Designing a helical minibinder against thioredoxin

The surface around the active site of thioredoxin poses a mixed chemical problem. A tryptophan, prolines and small aliphatic side chains lie among charged residues and stretches of loop backbone, so a binder has to cover nonpolar surface without stranding polar groups away from water. The target here is a thioredoxin from Gammaproteobacteria, and the binder is a 79-residue minibinder.

Target sequence: MTNQVIKLNDQNFESLNKKDAKLVVRLWAEWCAPCQMMSPIYEQVADNLADENIIMGELNIDDFPSVAAKLAVRSIPTVVVFKNGKEINRSVGMMPAPELQALILKD

Starting binder sequence: MKKEKKKIKKLSKKIIKASEKGEDSDKLFEKLMKALKKYYPSSEFKEIIKKLEMIEELGFDNPAMYFAEYILYKLKKEQ

All structures and outcomes described here are computed predictions of the interface, and none is a laboratory measurement.

The starting binder meets the target through helix 3, helix 4 and the loop between them. On helix 3, Lys51 forms a salt bridge with target Asp62, and Met54, Ile55 and Leu58 add packing. Loop residues Phe60 and Asp61 lie against the target segment around Arg74. From helix 4, Tyr66, Tyr70 and Tyr73 gather around target Trp31. Each round makes one substitution in the parent, meaning the best design so far, and is judged against that parent.

Round 1 makes G59E in the binder's loop, where Gly59 only grazes target Arg74. Following G59E, the binder is predicted to bind about as strongly as before. The glutamate forms a salt bridge with Arg74, but the attraction may be offset by the cost of ordering and partly desolvating two flexible, charged side chains. The parent keeps Gly59.

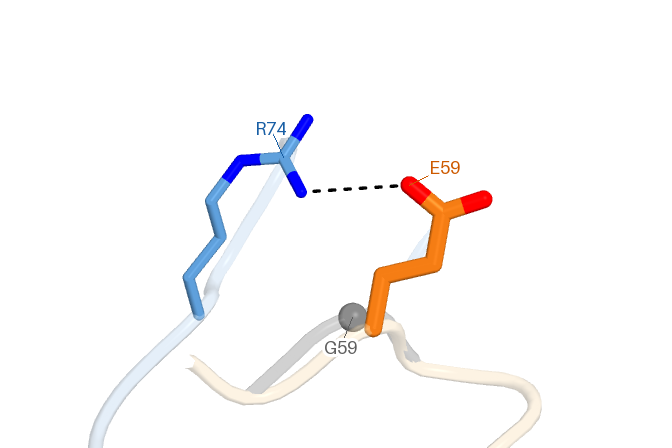
G59E beside target Arg74, with the old side chain in gray, the new one in orange and the target in blue. These views use one predicted model apiece and draw its polar contacts as dashes; some don't hold up in repeat predictions, and the text doesn't count them.

Round 2 tries I55F on helix 3, where Ile55 rests against target Trp31. In summary, I55F is a neutral change for predicted binding. Phenylalanine lies against the same tryptophan and finds no other partner, which suggests that an aliphatic side chain already supplies the nonpolar contact available here. Ile55 stays.

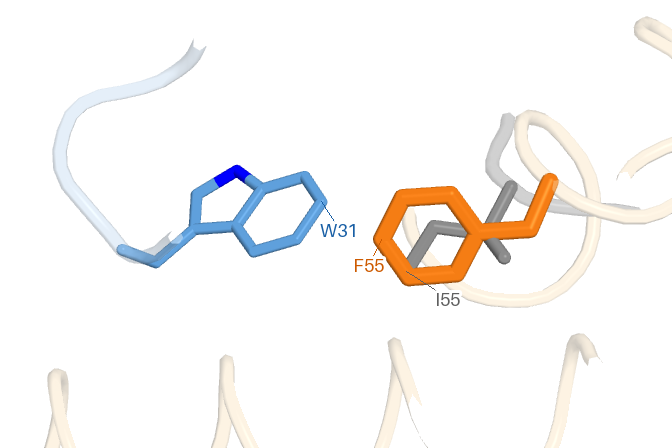
I55F with target Trp31.

Round 3 reverses a charge on helix 4 with E69K. Binder Glu69 lightly brushes target Trp31, Cys32, Ala33 and Pro34. Predicted affinity declines from that of the parent. Lysine retains only a faint contact with Trp31, and this uncharged patch offers its amine no salt bridge. Such marginal contacts do not fully explain the decline, and the substitution is dropped.

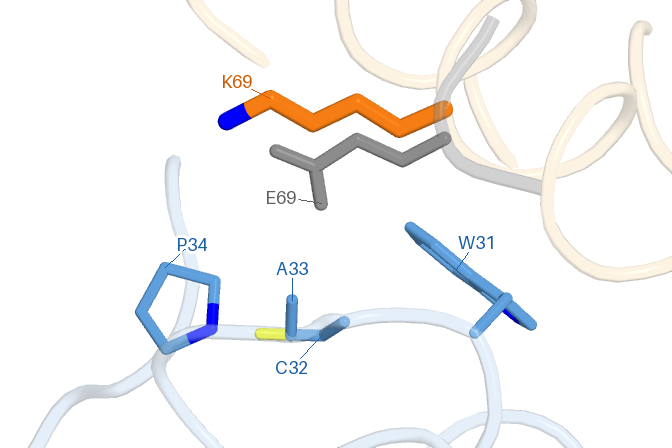
E69K with target Trp31, Cys32, Ala33 and Pro34.

In round 4, the change made to the binder is F60W. From the loop, Phe60 nestles against target Ile61, Val73, Arg74, Ser75 and Ile76. The predicted outcome for binding is a large decline. Tryptophan still meets Ile61, Arg74 and Ile76, reaches Trp31 and hydrogen bonds to the backbone of Val73, but it no longer packs against Val73 or Ser75. The larger ring system probably fits this site less well, and the new hydrogen bond does not appear to compensate. Phe60 is retained.

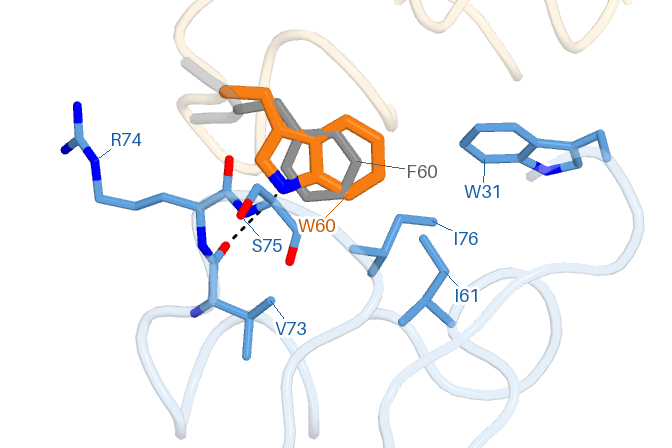
F60W among target Trp31, Ile61, Val73, Arg74, Ser75 and Ile76.

Round 5 makes Y70F, removing the hydroxyl from a helix 4 tyrosine that leans on target Trp31. After this substitution, the binder is expected to hold the target about as well as the parent does. Phenylalanine preserves the contact with Trp31, so the hydroxyl seems to contribute little. The parent keeps Tyr70.

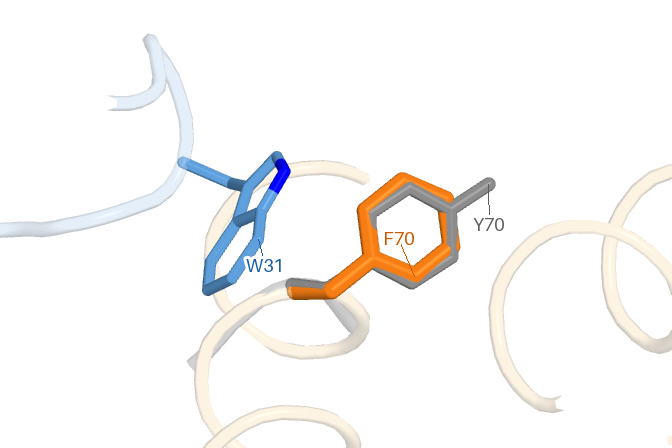
Y70F with target Trp31.

Round 6 puts a branched aliphatic residue in the loop with F60I, replacing the ring that contacts target Ile61 and the stretch from Val73 to Ile76. In the predictions, F60I amounts to a setback. Isoleucine packs against Arg74 alone, apparently lacking the reach and flat face needed to span the site. Together with the tryptophan result, this points to a need for a particular size and shape, beyond simple hydrophobicity. Phe60 stays.

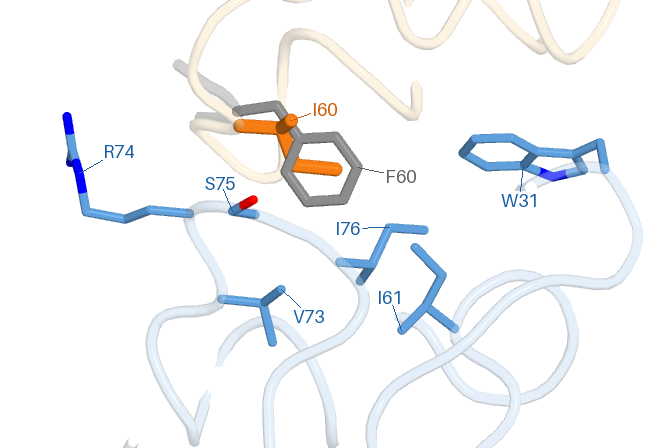
F60I among target Trp31, Ile61, Val73, Arg74, Ser75 and Ile76.

Round 7 tries E69Y on helix 4, where the glutamate skims the target from Trp31 to Pro34. Computed affinity improves over that of the parent. Tyrosine settles against target Ala33 and Pro34, while elsewhere binder Leu58 loses its packing against target Ala69. Aromatic faces pair well with proline rings and methyl groups, so the likely gain comes from covering a nonpolar patch that the charged side chain hardly used. The E69Y design becomes the parent.

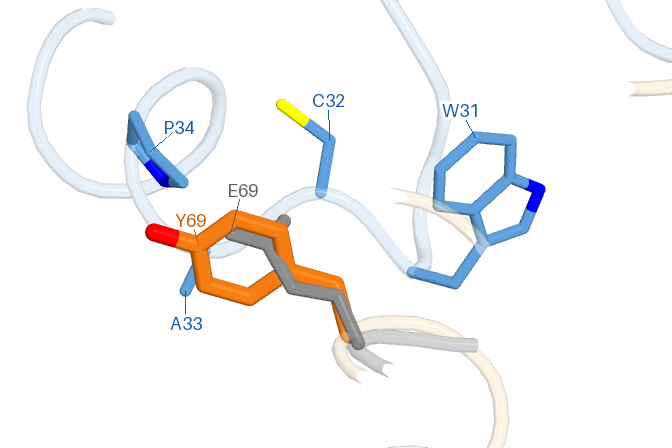
E69Y with target Trp31, Cys32, Ala33 and Pro34.

Round 8 changes the same binder position with Y69D, exchanging the ring that covers target Ala33 and Pro34 for a short acid. The outcome for modelled binding is a steep decline. Aspartate makes only glancing contact with Trp31, Ala33 and Pro34. Binder Leu58 regains target Ala69, and the backbone of binder Gly59 gains a hydrogen bond to target Arg74, but these evidently fall short of making up the loss. Removing the ring and leaving a carboxylate beside nonpolar surface is the probable cause. Tyr69 is kept.

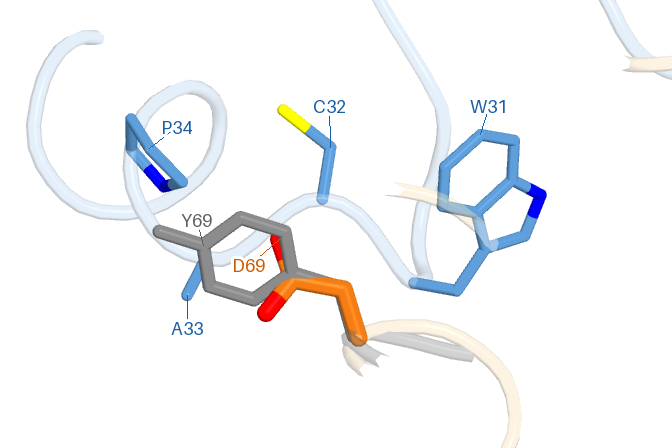
Y69D with target Trp31, Cys32, Ala33 and Pro34.

Round 9 makes M54F on helix 3. In the current parent, Met54 has only slight contact with target Asp62. Following M54F, the binder is predicted to bind more strongly. Phenylalanine packs against both Asp62 and Pro65 of the target, and binder Leu58 gives up its own contact with that proline. A rigid, flat ring plausibly covers this surface better than flexible methionine does, with less freedom to lose on binding. M54F is carried forward alongside E69Y.

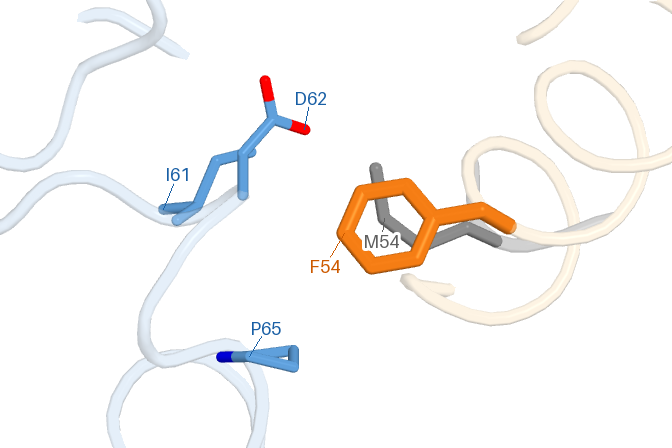
M54F with target Ile61, Asp62 and Pro65.

Round 10 tries Y73F on helix 4, where Tyr73 lies against target Glu30 and Trp31. The predicted effect of Y73F is neutral. Phenylalanine keeps both contacts, which suggests that they depend on the ring and have little need of the hydroxyl. Tyr73 remains in the parent.

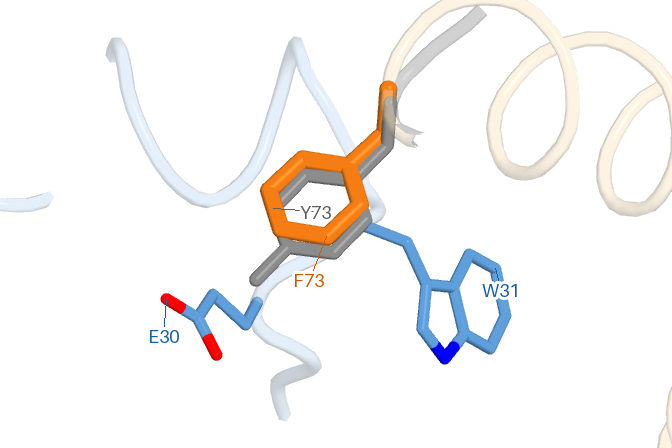
Y73F with target Glu30 and Trp31.

Round 11 makes F54I, replacing the helix 3 ring that sits against target Asp62 and Pro65. Predicted affinity falls far below that of the parent. Isoleucine has no lasting contact with the target, although binder Leu58 returns to Pro65. Methionine, isoleucine and phenylalanine are all hydrophobic, so the advantage of phenylalanine seems to lie in combining reach with a broad face. Phe54 stays.

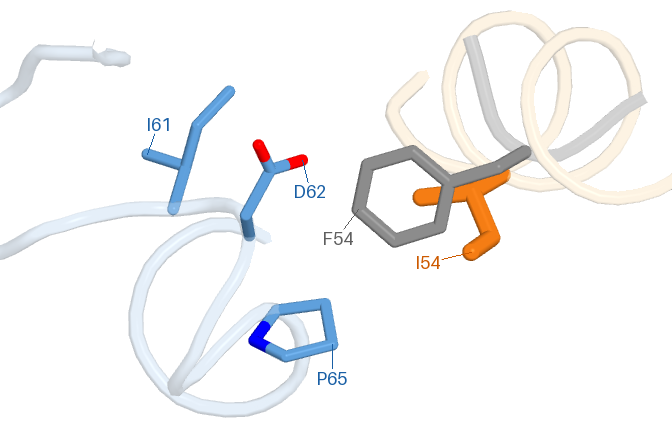
F54I with target Ile61, Asp62 and Pro65.

In round 12, Y70F is made again, now in a parent carrying Phe54 and Tyr69. Binder Tyr70 still rests on target Trp31. The computed outcome for binding is essentially no change. Phenylalanine again holds the contact with Trp31, and the hydroxyl appears dispensable even with an aromatic neighbour at position 69. The substitution is not adopted.

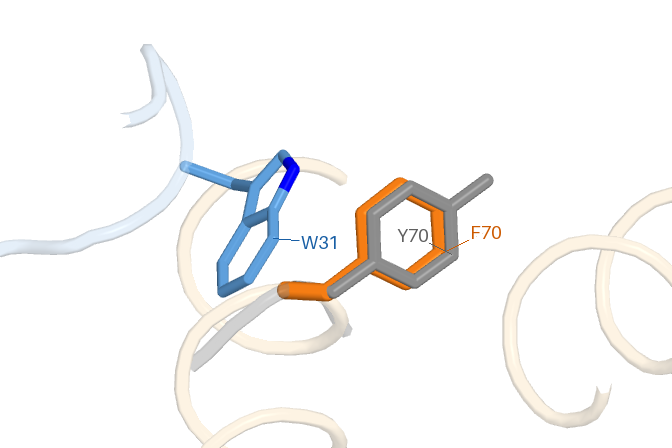
Y70F beside target Trp31.

Round 13 makes E57A on helix 3, at a glutamate with no persistent contact with the target. With E57A, the binder is expected to bind about as strongly as before. Alanine does not engage the target either, consistent with a position outside the interface whose charge matters little to binding. The parent keeps Glu57.

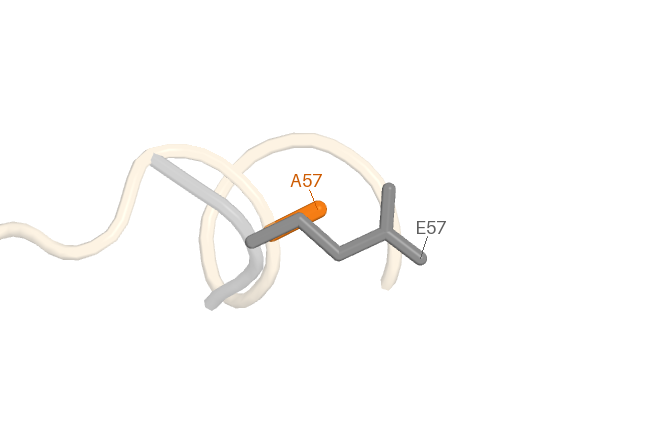
E57A on the binder, with no target residue near enough to be drawn.

Round 14 tries D61Y in the loop. Binder Asp61 engages target Arg74 through packing, a salt bridge and a hydrogen bond between the two backbones. Overall, D61Y is predicted to be a neutral change. Tyrosine loses the salt bridge but preserves the packing and the backbone hydrogen bond. Either the ion pair is worth little, as round 1 also suggests for this arginine, or the ring's contact makes up for it. Asp61 is retained.

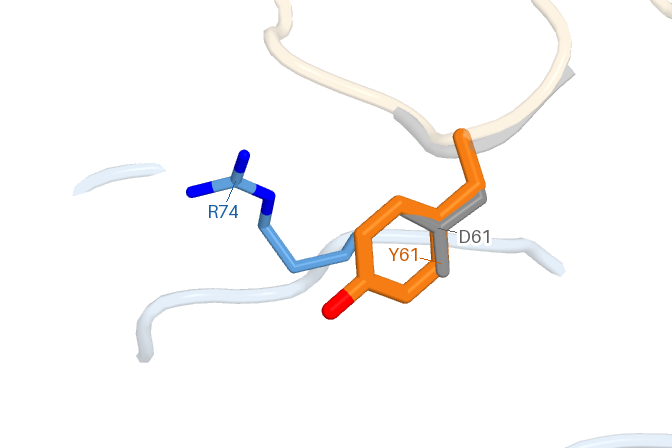
D61Y with target Arg74.

Round 15 makes Y69F on helix 4, where Tyr69 covers target Ala33 and Pro34. Modelled affinity shows no real departure from the parent. Phenylalanine covers the same two residues, supporting the inference that the aromatic ring accounts for the gain in round 7. Tyr69 stays.

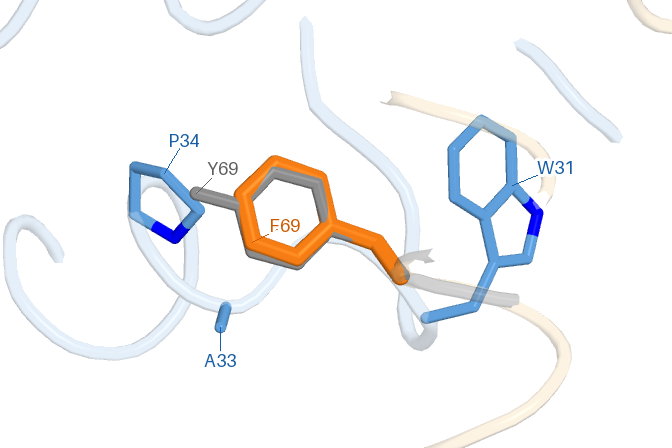
Y69F with target Trp31, Ala33 and Pro34.

In round 16, the binder receives Y66H on helix 4. Tyr66 contacts target Trp31, Ser75 and Ile76 and hydrogen bonds to the backbone of Ile76. The predicted outcome for binding is no appreciable change. Histidine keeps that hydrogen bond and the packing against Trp31 and Ser75, loses the packing against Ile76 and adds a hydrogen bond to Ser75. Elsewhere, binder Phe54 picks up target Ile61. The gains and losses may roughly cancel, with either polar ring able to satisfy the target backbone. The parent keeps Tyr66.

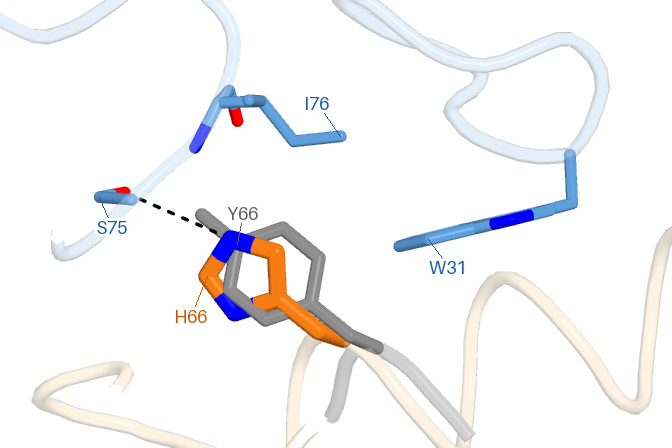
Y66H with target Trp31, Ser75 and Ile76.

The best design overall is the starting binder with M54F+E69Y. It is predicted to bind far better than the start, and its interface is modelled with confidence.

Final binder sequence: MKKEKKKIKKLSKKIIKASEKGEDSDKLFEKLMKALKKYYPSSEFKEIIKKLEFIEELGFDNPAMYFAYYILYKLKKEQ

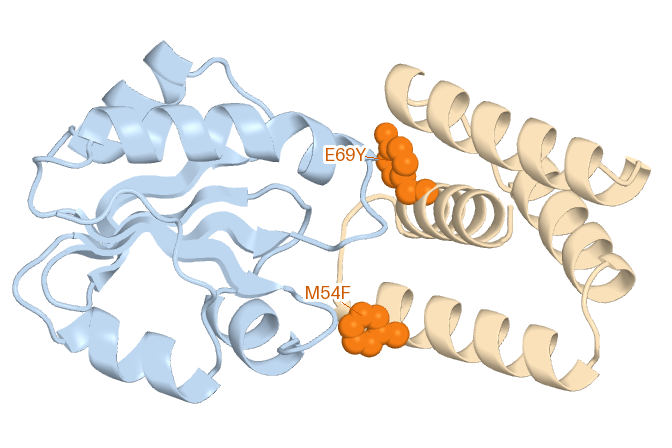
The final complex, with the target in pale blue, the binder in pale orange and the side chains changed by M54F+E69Y as orange spheres.

For this target, the predictions favor aromatic rings that reach its nonpolar patches and match their shape. Binder position 54 does best with phenylalanine against target Asp62 and Pro65, and position 69 with tyrosine or phenylalanine over target Ala33 and Pro34. Position 60 prefers phenylalanine, which fits between target Ile61 and the Val73 to Ile76 segment better than either alternative tried.

Around target Trp31 the predictions allow more latitude, accepting isoleucine or phenylalanine at binder position 55 and tyrosine or phenylalanine at 70 and 73. Position 66 takes tyrosine or histidine, both of which hydrogen bond to the backbone of target Ile76, and position 61 keeps its backbone bond to target Arg74 as either aspartate or tyrosine. These substitutions all preserve the main contacts, so they do not show that the contacts can be given up. The salt bridge from binder Lys51 to target Asp62 is present in the final design but is untested.

The predictions give no reward for an extra salt bridge to target Arg74. They argue against charged side chains at binder position 69, isoleucine at 54 or 60, and a ring as large as tryptophan at 60.